# A helical minibinder against an Aha1-like domain from Stappiaceae

## The covered surface

The binder covers a surface built from a glycine-rich helix, the strands beside it and several loops, with the target's N-terminal helix at one end. The target is an Activator of Hsp90 ATPase homologue 1/2-like C-terminal domain-containing protein from Stappiaceae.

Target sequence: MTVQQSEREFLKSDPGQEPVIVEGLFRANPARVFRAFTEPNEVQSWFVPKSGGLVSVDIDLKVGGKWCFVIEKTQEKQIHFEGEYLAIDAPNRLEFSWRHVQEFADGTREATDTSQVAITFTEAGKATEVKLRHEAIKSEDARRGVGGGWNGCFRRLDEIVST

The starting design is an 84-residue minibinder: MKKSLEELITELEFLEMAYEMQKIMIEKIWEKIIEMAKDGDSDDEEIEKLMERLEKRIEDLKKKMKKMEKIKEEIEKAMKEEQQ

Structure prediction before any mutation:
Amino acid sequence: MTVQQSEREFLKSDPGQEPVIVEGLFRANPARVFRAFTEPNEVQSWFVPKSGGLVSVDIDLKVGGKWCFVIEKTQEKQIHFEGEYLAIDAPNRLEFSWRHVQEFADGTREATDTSQVAITFTEAGKATEVKLRHEAIKSEDARRGVGGGWNGCFRRLDEIVST
Amino acid sequence: MKKSLEELITELEFLEMAYEMQKIMIEKIWEKIIEMAKDGDSDDEEIEKLMERLEKRIEDLKKKMKKMEKIKEEIEKAMKEEQQ
């Protein structure tokens, strides 16, 4: 066994595959894991590299509610992820739309096309099986990058919830 | 503070995602420039502003590429040290 195997333990789809599929078994109950995805202070602890940090996290947790995770903010630009909740069945299911956005001081806005994320949280003894499906990302290269990003996120999530 | 191999790999994964998102922004800017040029009623000043934005995004992409290369070298070094 090489050290390399631990880096891909959550990403289940092939690089660039449509859809992107990420799965993990976390040593916490579904309600605990669901809170990690839906409470702003929780999201802020795992949804970035350890050296980074989200500038802010806003969540309106209802169907049709908006969410926004700001990655970077300077006088010249803001970079964030944003979307809208499409389905919420706490603590078992969460679905939302997804865009990556850059906004600039002159009002210019650059955004990806909208994609969709569906997540299920299934009880497995004292643990939770999380299955994430990210659909409608049009570029193979973007799917490769997003898959890697989710894999890194799930590694961080495991550190936070599986104590 | 010395980063672990796992932390370096995670940072690379996030940086690679950011790199791919920037590529999308570059592609969208380029498509807009081409669309404006084809329509024939182009605003030359607006096209020039878009060209300047494109150049800045390409320079940012190059910086991300260099940072990714540097992290990959750090990963190789960390892997060799763990084998010792």

Binder helix 1 lies along this surface and makes most of the contacts, while helix 2 reaches the strands. All structures and outcomes here come from computer prediction, and none is measured in an assay. Every edit is in the binder, and each variant is compared with the baseline, meaning the best design so far.

## Helix 1 beside the glycine-rich helix and the D113 loop

The binder with E13N/E20K is predicted to bind far less avidly than the baseline. In the baseline, binder E13 lies over target G148, hydrogen bonds to N151 and the G152 backbone, and forms a salt bridge with R155. Binder E20 sits near the like charge of target D141. The variant cannot be placed reliably on the target, so its contacts are unknown. A shorter, neutral asparagine would give up the salt bridge, a plausible cause, but the two edits cannot be separated.

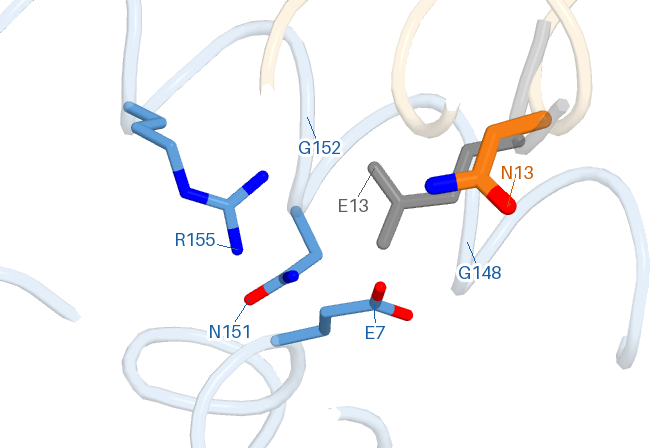
E13N near target G148, N151, G152 and R155, with the old side chain in gray, the new one in orange and target residues in blue. Here and below, any dashes link polar atoms that lie close in one sampled model; some don't hold up in repeat predictions, and the text doesn't count them.

With K28A, predicted binding drops sharply. Binder K28 rests against target A111 and T112 and pairs with the carboxylate of D113, whereas alanine makes no lasting contact. Small shifts elsewhere bring both gains and losses. The likeliest reading is that this acidic loop needs the reach and positive charge of lysine.

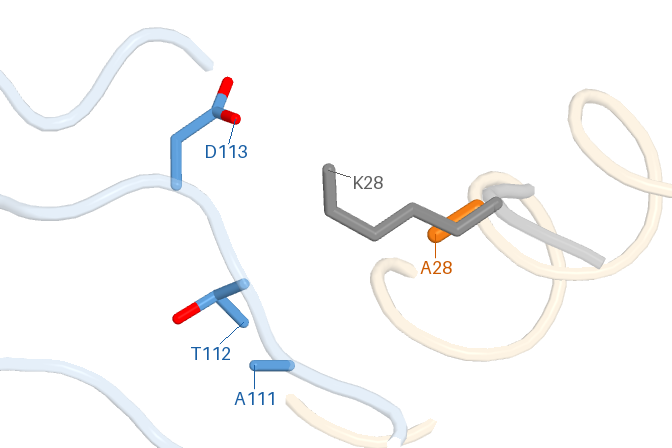
K28A beside target A111, T112 and D113.

The computed verdict on I24E is that binding holds steady. Like the isoleucine, the glutamate touches target T112. It adds a hydrogen bond to the D113 backbone but also brings its charge close to the D113 side chain, and the two effects may cancel. The baseline keeps I24.

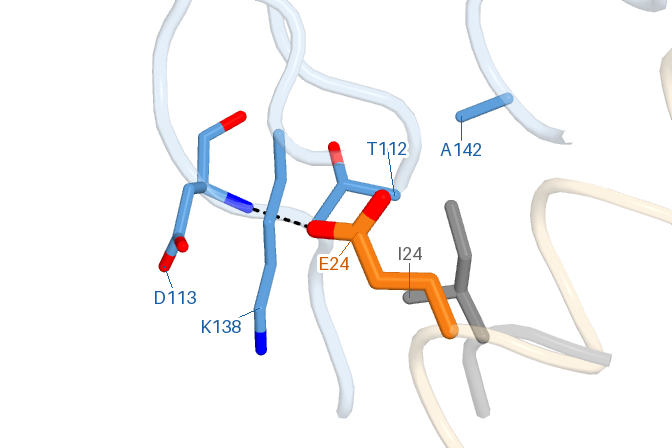
I24E with target T112, D113, K138 and A142.

## The N-terminal turns of helix 1

In terms of predicted binding, I9F/E11I is neither a gain nor a loss. Binder I9 touches target E7, and phenylalanine extends that contact to V3. Binder E11 only grazes target S51, while isoleucine settles against P49. The binder's own E7 also gains hydrogen bonds to the backbone of target K50 and S51. The added contacts bring no net benefit, and neither edit is kept.

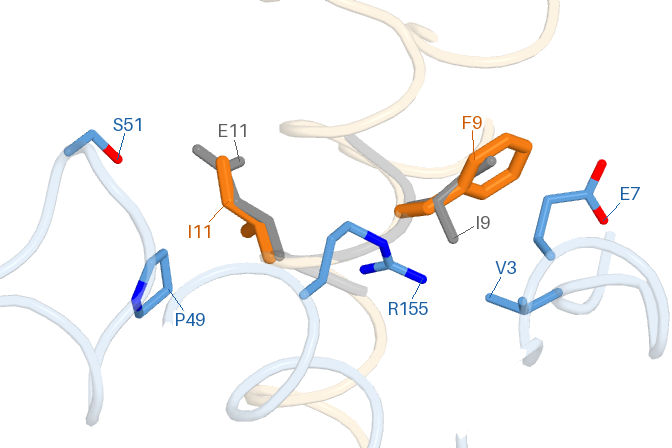
I9F and E11I among target V3, E7, P49, S51 and R155.

Given E13D/F14E, the binder will likely bind much worse. Baseline F14 fits against target V48, P49, G152 and C153, a largely nonpolar patch where a carboxylate would be poorly solvated. Aspartate at binder position 13 keeps the charge but shortens the reach toward target R155. No dependable bound arrangement emerges, and either edit could be responsible.

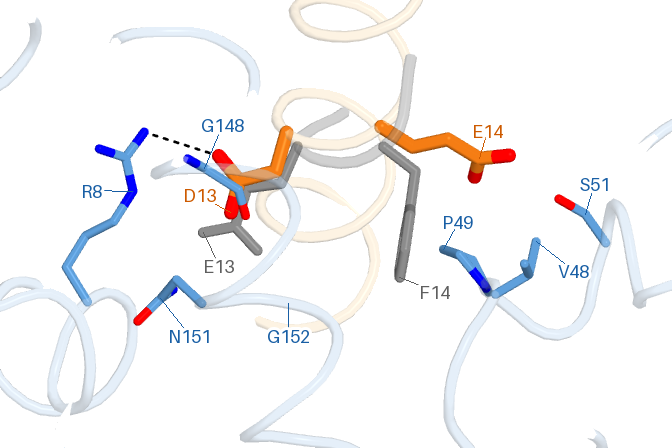
E13D and F14E near target V48, P49, G148, N151 and G152.

The I9E/E13Q binder underperforms the baseline in the prediction. Binder Q13 still hydrogen bonds to target N151 and the G152 backbone, and adds a bond to the target E7 backbone, but it loses the R155 salt bridge. Binder E9 picks up a bridge to R155 while sitting near the like charge of target E7. Moving the acid one helical turn may be a poor trade, though the pair does not show which edit costs more.

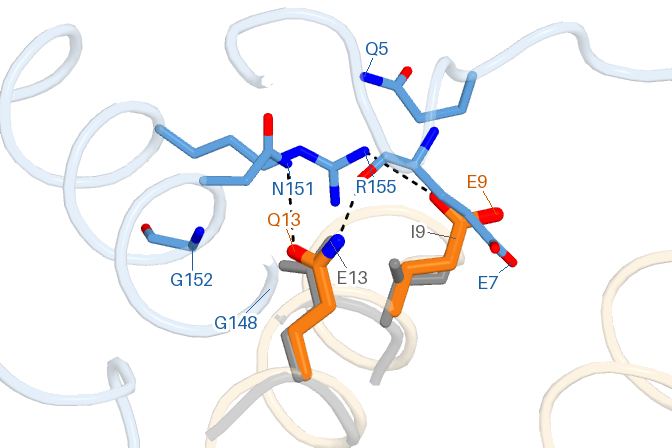
I9E and E13Q with target E7, G148, N151, G152 and R155.

## The strand edge and the contacts along helix 1

The binder with Q22T should bind about as avidly as the baseline. Binder Q22 hydrogen bonds to target Q102, and the shorter threonine has no regular partner. That bond appears dispensable, perhaps because water can satisfy the same polar groups. The baseline is unchanged.

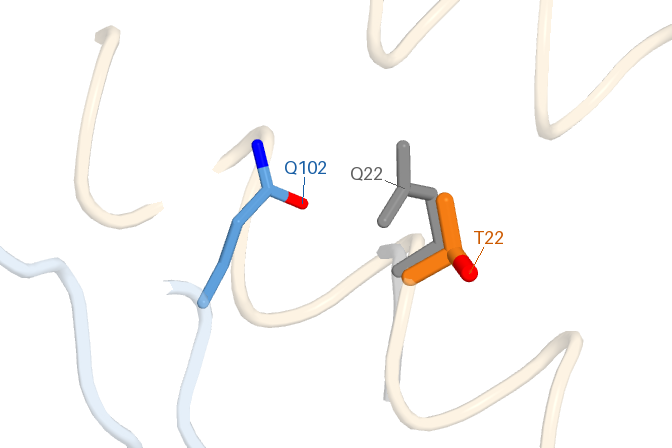
Q22T opposite target Q102.

With I9W, modelled binding goes down steeply. Tryptophan touches target V3 and Q4 as well as E7, the isoleucine's partner. Elsewhere, binder Q22, K28 and R57 lose contacts with target Q102, A111 and F104, respectively, while R57 gains a hydrogen bond to Q102. The bulky indole may shift how the helix sits, but the contacts do not clearly explain so large a drop, especially as phenylalanine is tolerated here alongside E11I.

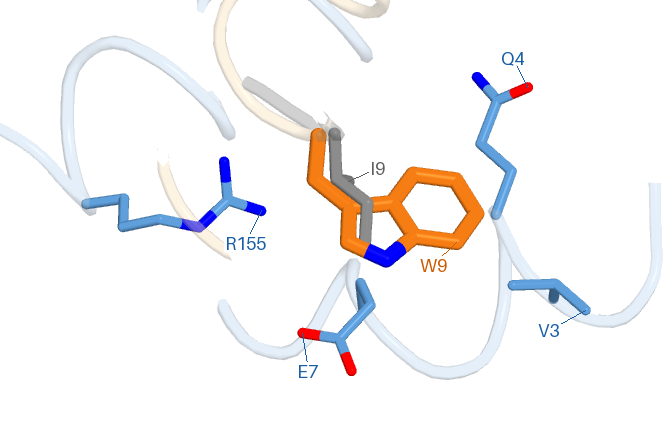
I9W beside target V3, Q4, E7 and R155.

For R53K, in helix 2, the computed verdict is worsened binding. Binder R53 lies against target T108 and forms a salt bridge with E110. Lysine instead pairs with target D106, hydrogen bonds to T108 and touches F104. Arginine's broad guanidinium group may suit this polar edge better, although the contacts alone do not settle the reason.

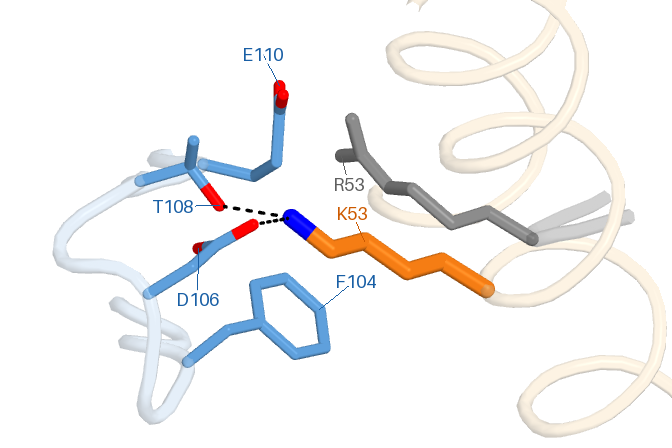
R53K among target F104, D106, T108 and E110.

F14P/K28I is predicted to be a long step backward, and the complex has no reliable geometry. Proline removes the aromatic ring that meets target V48 and P49, and its missing backbone NH tends to disrupt a helix. Isoleucine cannot replace the binder's K28 salt bridge to target D113. Both are plausible liabilities, and their shares are unknown.

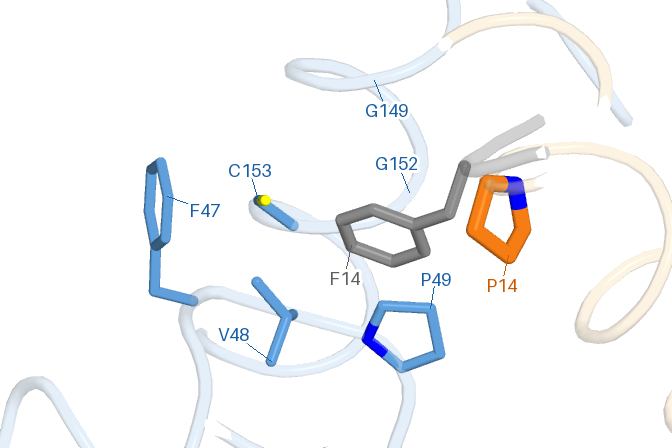
F14P near target V48, P49, G152 and C153.

If the binder is given M21A/R57F, it will likely bind no differently. Binder M21 touches target H100 and A142, and alanine retains only H100. At binder position 57, phenylalanine gives up the salt bridge to target E110 but lies against Q102, F104 and E110. Either both changes are mild or one offsets the other. Neither is carried forward.

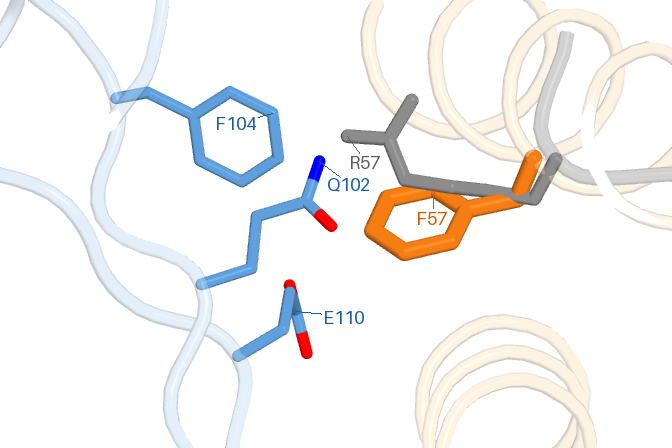
R57F with target Q102, F104 and E110.

The F14E/I29L binder falls far short of the baseline in the prediction, with no trustworthy placement on the target. Binder I29 only brushes target E110, while F14 fills the patch around target V48 and P49. Since F14E also occurs in the E13D/F14E variant, a charge in place of the ring is the stronger suspect, although that edit is never tested alone.

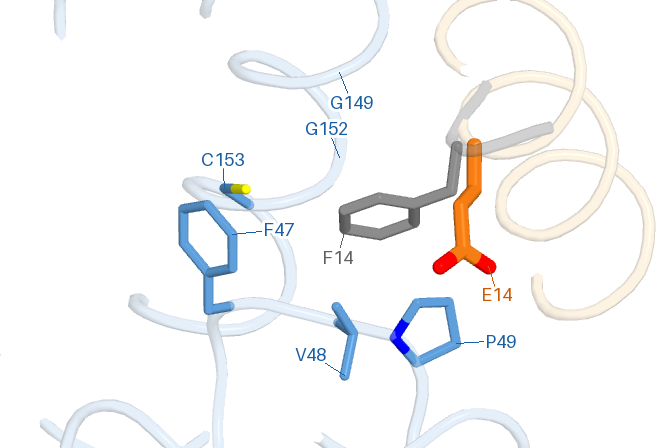
F14E near target V48, P49, G152 and C153.

## From the P49 loop across the strands

The binder with T10N/I29L should bind more avidly than the baseline. Binder T10 touches target G152 and hydrogen bonds to R155. Asparagine keeps the R155 bond, adds one to R156, and lies against P49 and R156. Binder F14 shifts from target G152 and C153 toward I71, and binder Q22 loses its bond to Q102. L29, like the isoleucine, only skims target E110. An amide suits the neighbouring arginines and is a plausible source of the gain, but no variant isolates it. Both edits enter the baseline.

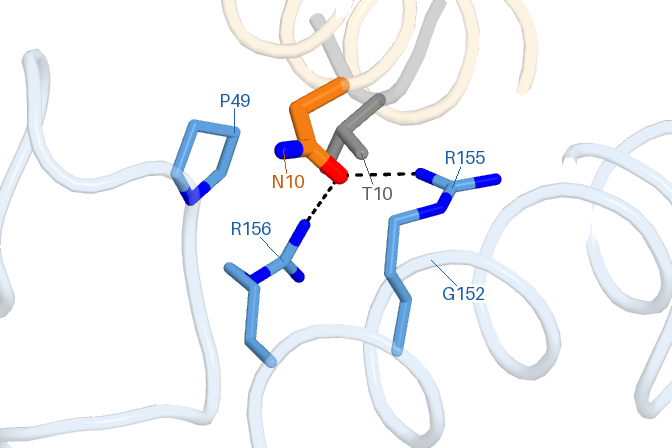
T10N with target P49, G152, R155 and R156.

Adding A18M raises predicted binding over this updated baseline. Alanine at binder position 18 has no consistent contact, whereas methionine reaches the rings of target F81 and H100. Its flexible, nonpolar side chain probably fills space that alanine leaves open, next to binder M17 and M21. A18M joins the baseline.

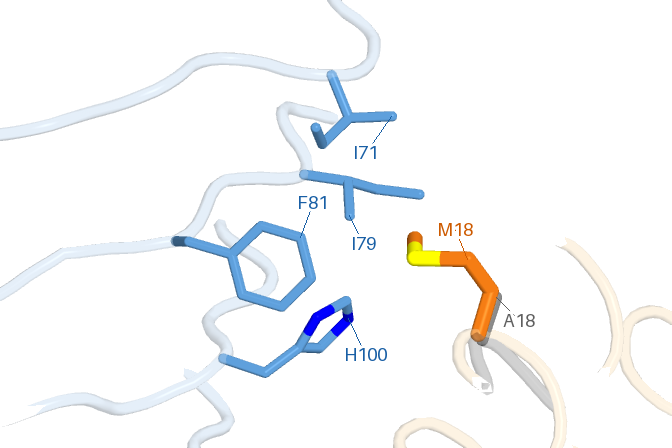
A18M facing target I71, I79, F81 and H100.

For M25A, the computed verdict is steady binding. Binder M25 spreads over target H100, V101, Q102, E110 and A111, while alanine only just reaches Q102 and E110. Binder M21 gains a contact with target W98, and binder E13 loses its contact with G148. The contacts do not explain why so much packing can go at no apparent cost. The baseline keeps M25.

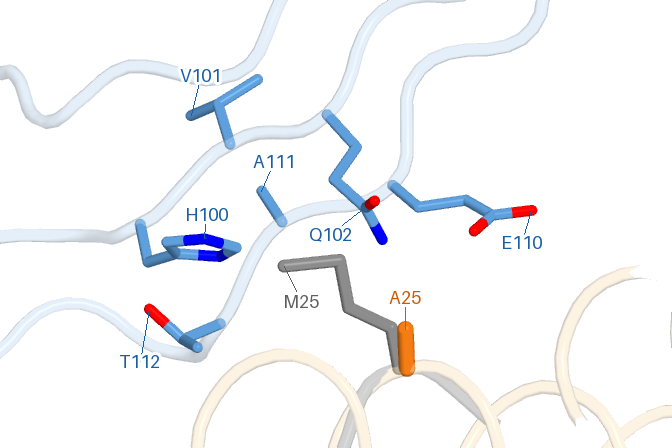
M25A over target H100, V101, Q102, E110 and A111.

In terms of modelled binding, K32R/K49R leaves the binder level with the baseline. Neither binder position, in helix 1 or helix 2, holds a contact with the target before or after the edit. Charge-preserving swaps away from the interface would be expected to matter little, and these are not kept.

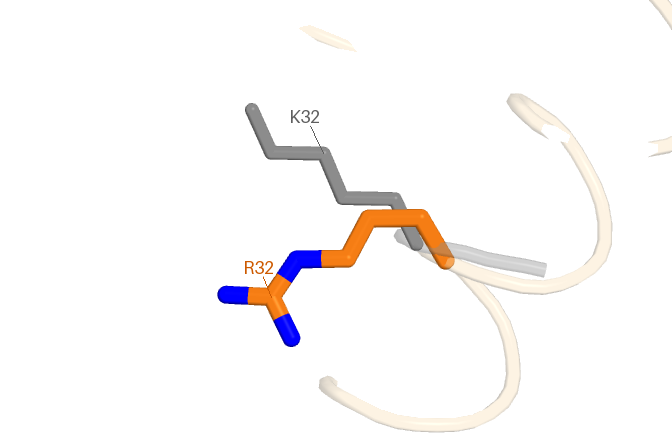
K32R, with no target residue close enough to be drawn.

## The resulting complex

The best design overall carries T10N/A18M/I29L. It is predicted to bind better than the starting design, and its interface is modelled with confidence.

Final sequence: MKKSLEELINELEFLEMMYEMQKIMIEKLWEKIIEMAKDGDSDDEEIEKLMERLEKRIEDLKKKMKKMEKIKEEIEKAMKEEQQ

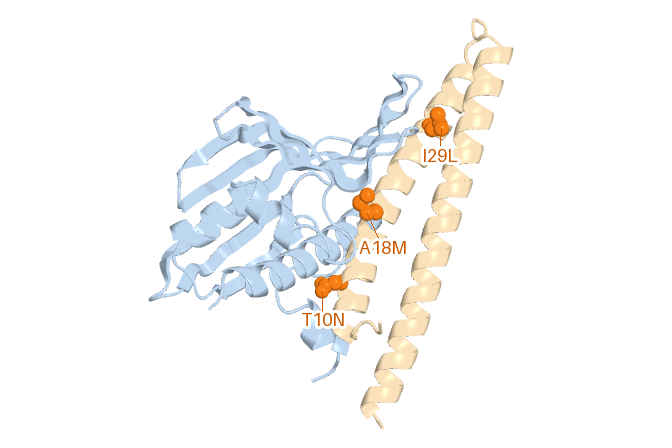
The whole final complex, with the target in pale blue, the binder in pale orange and the side chains that differ from the start as orange spheres.

## What this target wants from a binder

The predictions favor a helix with a nonpolar middle and polar anchors on either side. In the middle, they favor methionine at binder position 18, against target F81 and H100, and keeping the aromatic F14 against target V48, P49 and I71. Binder M17 lies beside them but is untested.

On one side, they favor glutamate at binder position 13, bridging to target R155, and asparagine at position 10, bonding to R155 and R156. The evidence for positions 10, 13 and 14 comes only from paired edits. On the other side, single edits support lysine at binder position 28, facing target D113, and arginine over lysine at position 53, near target D106 and T108.

Binder positions 22, 24 and 25 tolerate the substitutions tried, as do the pairs 9/11, 21/57 and 32/49, so a visible contact is not always a necessary one. The predictions argue against tryptophan at binder position 9 and against removing the positive charge at 28. With less certainty, they also disfavor shortening or neutralizing E13 and replacing F14 with an acid or proline.